An aspartate, lying on a helix just before an arginine, marked the site on this target, a thioesterase superfamily protein from Burkholderiales. An 89-residue minibinder was modelled against it.

Target sequence: MDHAPFEHRLRVRYHETDQQGIVYHARYLEYLDVAMTEYLRHLGWDYKSLLAEGCDPSLVRTTLQFLRPAGQDDEISVAVWPSQVGNSSFTLCFRVKASSDGEALLSAEIVYVNFDATNRRSRSLPSAVRDRIRLDIPVSPADAQWTAPDRS

Starting binder: GKSLKEEVIEIIKQILEDKEFFEKLKEEDEEAAREFKNELRKMLLMLQKGEIDPKSALEILELLFKRFSKYSAVNEKYEKVKEEIEKLQ

Predicted complex (target, then binder):
């Protein structure tokens, strides 16, 4: 049975847009970072508890596809779901939509690695974190794509 | 006897089969009841398929109860099952 992915909602603010009223591209990375943090909190780990589990995700690869601009005062939602999880890494897919019409604004795929700052290298994900993320990986290949449906 | 995996599966099934619990939770928040049940079903399936570790499943179950702890029905249910969960950790 399909379950809707986690969503984080927000409203675009004036300082987040350029002179034309269009959201700066770099701001999307900030929206996605907050959405990832809220996703993990939804799973049961705030930042402090995640660190206590031995998990400090560090972004190592980002792929963004800008589909349609958003403007000031637009309400947007950021859907978050994992597409894969490995020994020390996991990949989250993101879909940003305008709340007004549900049209896709941006699709993204971000790879995170559990970074051990003390030893300056990656380390294994805690089993509970890995397994909990695995529970959310869609069973359908179409649901796992980070791009909008029907985009080749 | 029973393996840890079998013990965890039984706890999850017991919770899923508790009609009174889900009716109470549904009265508080129907979406919460659906979400809680769906999370348990996913855990059960993955555990049965051997795709998650039983010790992980126990921790994830504890986190699920914590995530929904604002609902009185969930707190009541946790109090009934927490000793069984703790024995297996």

That aspartate was Asp131, and the binder met it and its neighbours through helices 3 and 4 and the loop between them. All structures and outcomes here were model predictions, and experiments might show otherwise. Edits always name binder residues; the reference was the best design at each point.

## Candidate 1: positions 39 and 56

Glu39Ala + Ser56Asp replaced a salt bridge partner of target Arg132 and a serine hydrogen-bonded to target Asp131 and the Ser127 backbone. This binder was predicted to fall far short of the reference. No reliable pose emerged. A carboxylate beside Asp131 was plausibly repelled, although the edits were not separated.

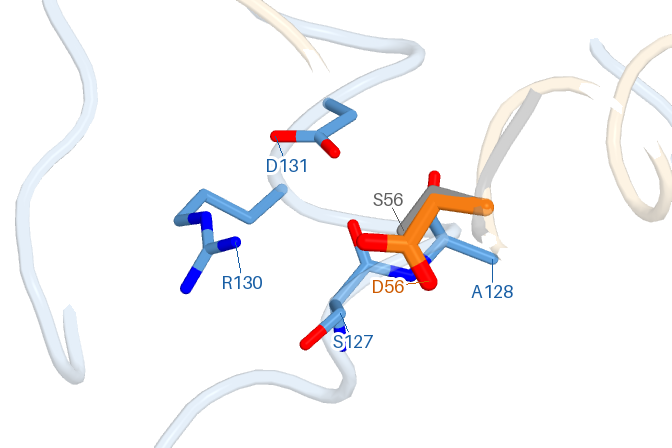
Ser56Asp laid onto the earlier pose near target Ser127 and Asp131, with the old side chain gray, the new orange and target residues blue. Here and below, any dashes link polar atoms that lie close in one sampled model; the discussion ignores those that don't recur across predictions.

## Candidate 2: positions 56 and 63

Ser56Thr + Leu63Met changed the same serine and a leucine resting on target Gly44 and Trp45. Under these edits, predicted affinity dropped steeply. The binder could not be placed with confidence. Threonine retained a hydroxyl, so its extra methyl may have crowded the site, or flexible methionine may have fitted poorly.

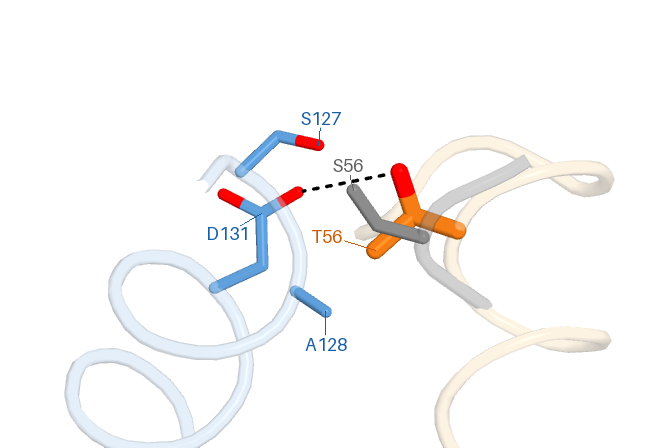
Ser56Thr beside target Ser127, Ala128 and Asp131.

## Candidate 3: positions 51, 53 and 59

Glu51Asp + Asp53Gln + Glu59Asp altered two loop residues whose backbones bonded to target Arg134 and Asp131, respectively, and a glutamate lying on target Ala128 near Glu53. The variant was predicted to bind worse. Both bonds and the Ala128 contact survived, and binder Asn38 gained target His3, so the contacts left the loss unexplained.

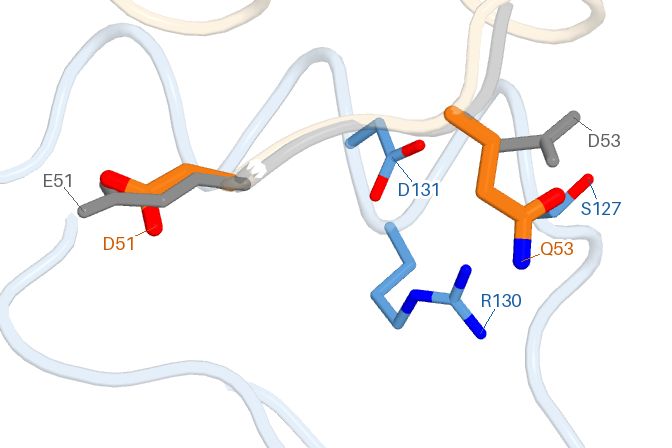
Glu51Asp + Asp53Gln near target Arg130 and Asp131.

## Candidate 4: positions 42, 52 and 53

Lys42Trp + Ile52Lys + Asp53Lys exchanged a lysine paired with target Asp136 and two loop residues touching target Asp131. The computed effect on binding was strongly unfavorable. No dependable pose remained; losing both the salt bridge and the isoleucine's packing may have contributed.

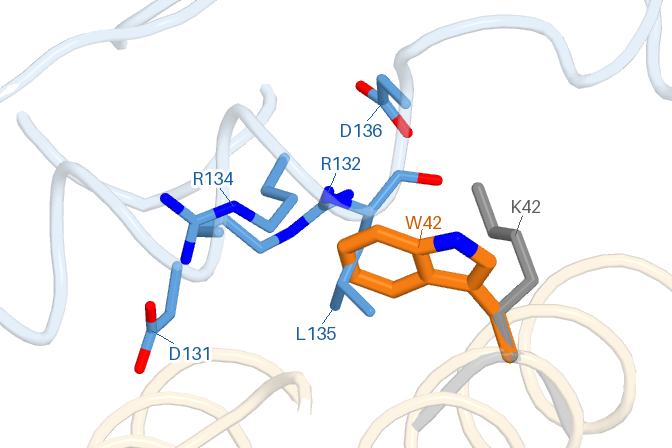
Lys42Trp laid onto the earlier pose near target Leu135 and Asp136.

## Candidate 5: positions 53, 56 and 60

Asp53Lys + Ser56Thr + Ile60Asn changed three residues contacting target Asp131, with the isoleucine also covering Arg132. In modelled binding, the result was inferior to the reference. The binder shifted pose: Thr56 met target Val60, Asn60 bonded to the target's Leu59 backbone, and Lys53 had no lasting partner. The original anchorage had apparently been disrupted.

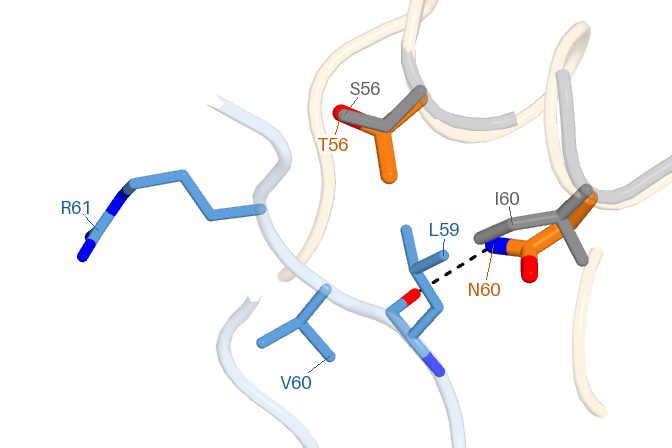
Ser56Thr + Ile60Asn near target Leu59 and Val60, with the old binder laid onto the new pose.

## Candidate 6: positions 42, 52 and 53

Lys42Glu + Ile52Leu + Asp53Phe again replaced the partner of target Asp136 and the loop pair at Asp131. The variant was dropped, with far weaker predicted binding. Its placement was uncertain. Glutamate facing Asp136 could have turned attraction into repulsion, though the loop edits might also have mattered.

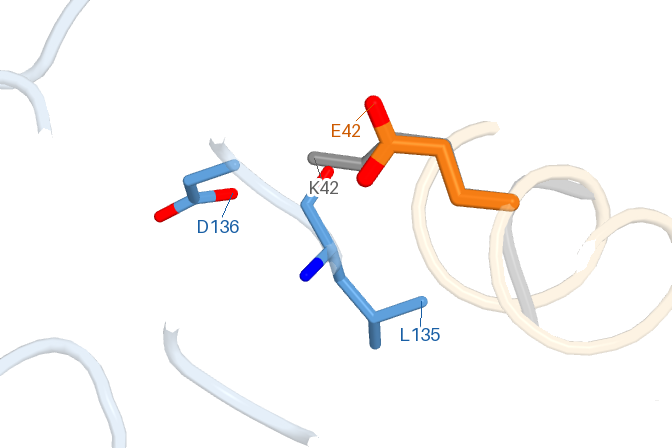
Lys42Glu laid onto the earlier pose near target Leu135 and Asp136.

## Candidate 7: positions 38, 53 and 67

Asn38Leu + Asp53Lys + Arg67Ser changed an asparagine grazing target Met1, the loop residue bonded to Asp131, and an arginine hydrogen-bonded to target His42. This binder was predicted to underperform the reference by a wide margin. It found no convincing pose, perhaps partly because serine was too short to reach His42.

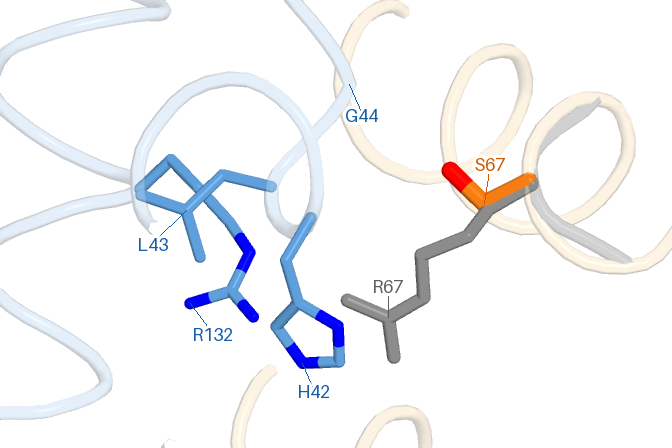
Arg67Ser laid onto the earlier pose near target His42.

## Candidate 8: positions 59 and 64

Glu59Lys + Leu64Phe replaced the glutamate near target Glu53 and a leucine with no persistent target contact. Under these edits, predicted affinity rose, and the candidate became the reference.

Lys59 formed a salt bridge with target Glu53, while Phe64 packed against target Arg132 and Leu135. Binder Lys42 traded target Asp136 for packing and a backbone bond at Leu135, and Arg67 lost its bond to the His42 backbone. Relieved repulsion, added packing or both could explain the gain.

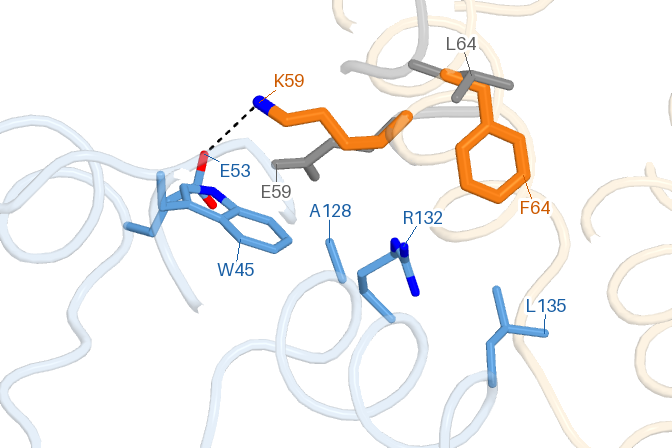
Glu59Lys + Leu64Phe with target Glu53, Arg132 and Leu135.

## Candidate 9: positions 38, 50 and 53

Asn38Ala + Gly50Asp + Asp53Leu changed two residues then lacking stable contacts and the aspartate whose backbone bonded to target Asp131. The variant was predicted to bind better and became the reference. Leu53 kept the bond, while Ala38 and Asp50 found no steady partners. Removing a negative charge near Asp131 may have helped, but earlier candidates that did so had lost, and no new contact explained the gain.

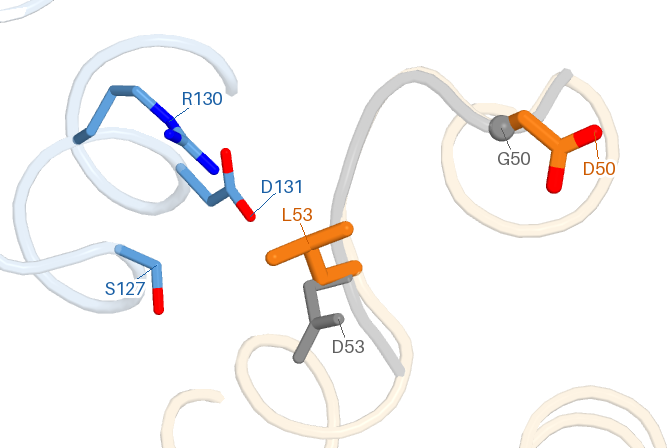
Asp53Leu + Gly50Asp near target Arg130 and Asp131.

## Candidate 10: positions 34 and 64

Arg34Val + Phe64Tyr altered an arginine brushing target Met1 and the phenylalanine, by now only lightly touching target Arg132 and Leu135. The computed effect on binding was about neutral, and the reference stayed. Val34 grazed target His3, Tyr64 packed on Arg132, and binder Glu39 lost its salt bridge. Either aromatic ring seemed acceptable.

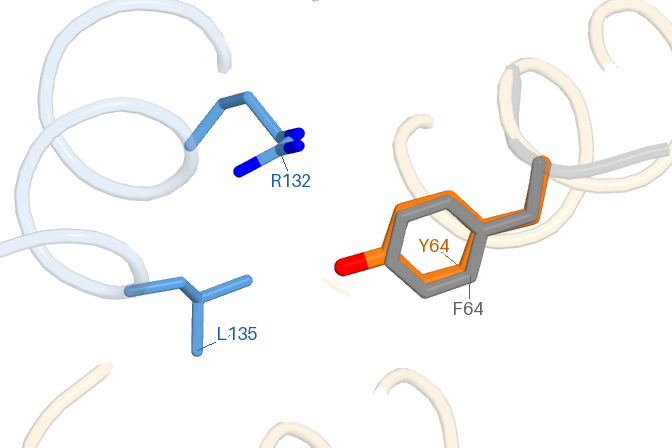
Phe64Tyr beside target Arg132 and Leu135.

## Candidate 11: positions 46, 60 and 67

Met46Leu + Ile60Ala + Arg67Phe replaced a methionine on target Arg134 and Leu135, the isoleucine on Asp131, Arg132 and Leu135, and the partner of target His42. In predicted binding, this was far inferior to the reference. No trustworthy pose resulted. Alanine probably left a gap, and phenylalanine could not supply arginine's hydrogen bond.

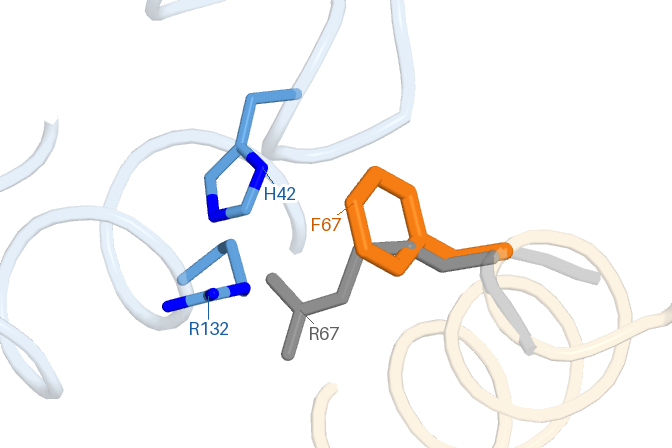
Arg67Phe laid onto the earlier pose near target His42 and Arg132.

## Candidate 12: positions 42, 46 and 60

Lys42Met + Met46Trp + Ile60Tyr changed three residues packed around target Leu135. The variant was discarded, being predicted to bind much worse. No pose was well supported. Two large rings may have overfilled the interface, while methionine lacked lysine's hydrogen-bonding amine.

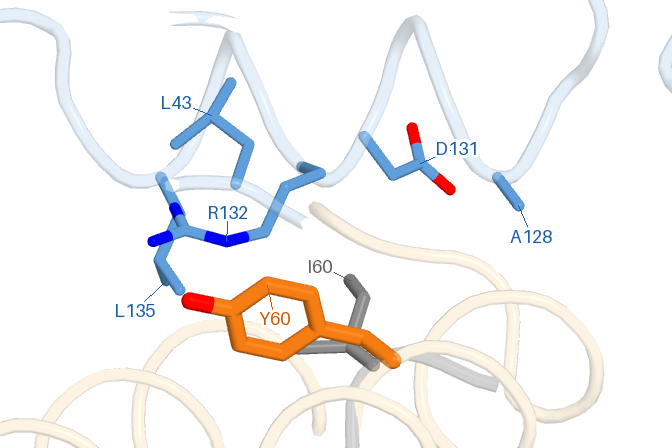
Ile60Tyr laid onto the earlier pose near target Asp131, Arg132 and Leu135.

## Candidate 13: positions 39 and 46

Glu39Gln + Met46Leu replaced the glutamate paired with target Arg132 and the methionine on Arg134 and Leu135. This binder was predicted to outperform the reference and took its place.

Leu46 preserved the packing, whereas Gln39 made only glancing contacts. Binder Lys42 gained a bond to the target's Ile137 backbone and Phe64 settled on Leu135, while Lys59 lost its salt bridge. Closer packing perhaps outweighed the lost charge pairs. Leu46's presence here suggested that the other edits had undone candidate 11.

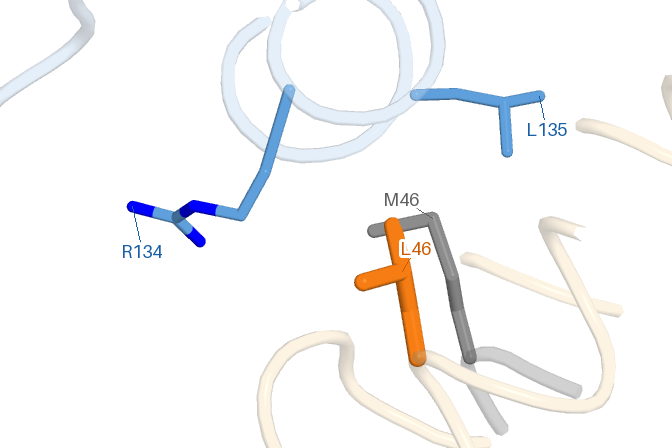
Met46Leu against target Arg134 and Leu135.

## Candidate 14: positions 53 and 56

Leu53Ile + Ser56Leu changed two residues hydrogen-bonded to target Asp131. Under these edits, modelled affinity fell sharply. No credible pose was found. Leucine lacked the serine's hydroxyl and added bulk, consistent with losses in every candidate that replaced Ser56, though always alongside other edits.

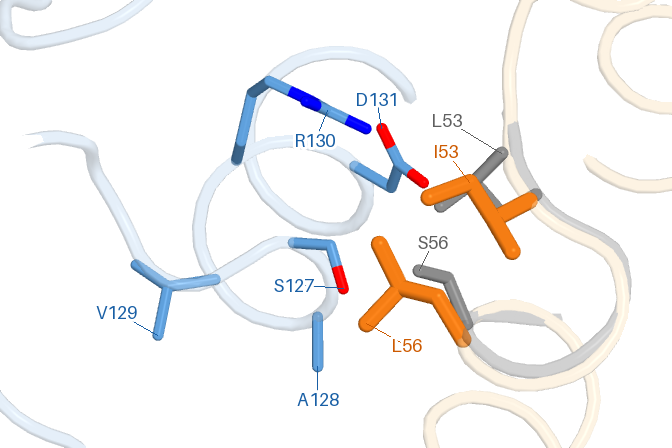
Ser56Leu + Leu53Ile laid onto the earlier pose near target Ser127 and Asp131.

## Candidate 15: positions 39 and 63

Gln39His + Leu63Phe replaced the glutamine skimming target His3, Arg132, Leu135 and Asp136, and the leucine on target Trp45. The variant was predicted to bind worse and was set aside. His39 packed on target His3 and Leu135, Phe63 stayed on Trp45, and Lys59 regained its salt bridge, so the contacts did not account for the decline.

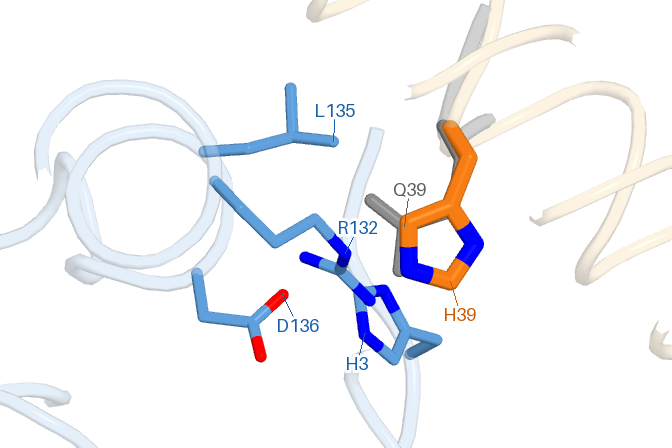
Gln39His near target His3 and Leu135.

## What the target favored

Candidate 13 was the best design, carrying Asn38Ala + Glu39Gln + Met46Leu + Gly50Asp + Asp53Leu + Glu59Lys + Leu64Phe. It had a confidently modelled interface and far better predicted binding than the start.

Final binder: GKSLKEEVIEIIKQILEDKEFFEKLKEEDEEAAREFKAQLRKMLLLLQKDEILPKSALKILELFFKRFSKYSAVNEKYEKVKEEIEKLQ

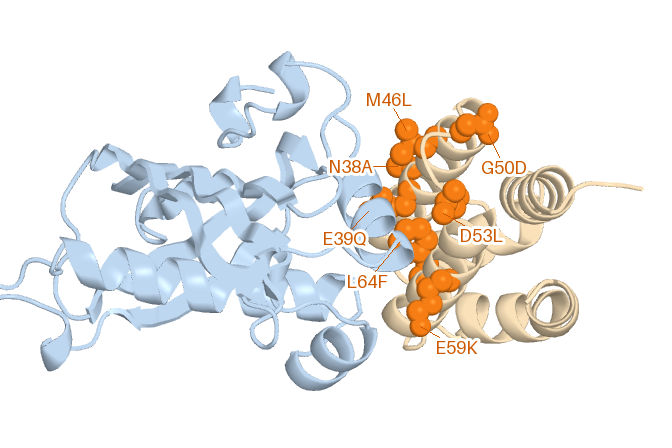
The final complex, with the target pale blue, the binder pale orange and side chains differing from the start as orange spheres.

The predictions favored surrounding target Asp131 with a small hydroxyl at binder position 56, a backbone hydrogen bond from 53, and aliphatic packing from Ile52 and Ile60. Around target Leu135 they favored leucine at 46, an aromatic ring at 64, and lysine at 42 to reach backbone carbonyls. At the edges, they retained binder Leu63 on target Trp45, Arg67 on His42, Glu35 on His3, and Lys59 rather than an acid near Glu53.

Salt bridges from binder positions 39, 42 and 59 appeared dispensable. Although no edit was tested alone, the predictions argued against enlarging Ser56, making Ile60 smaller, polar or aromatic, and replacing Lys42 or Arg67.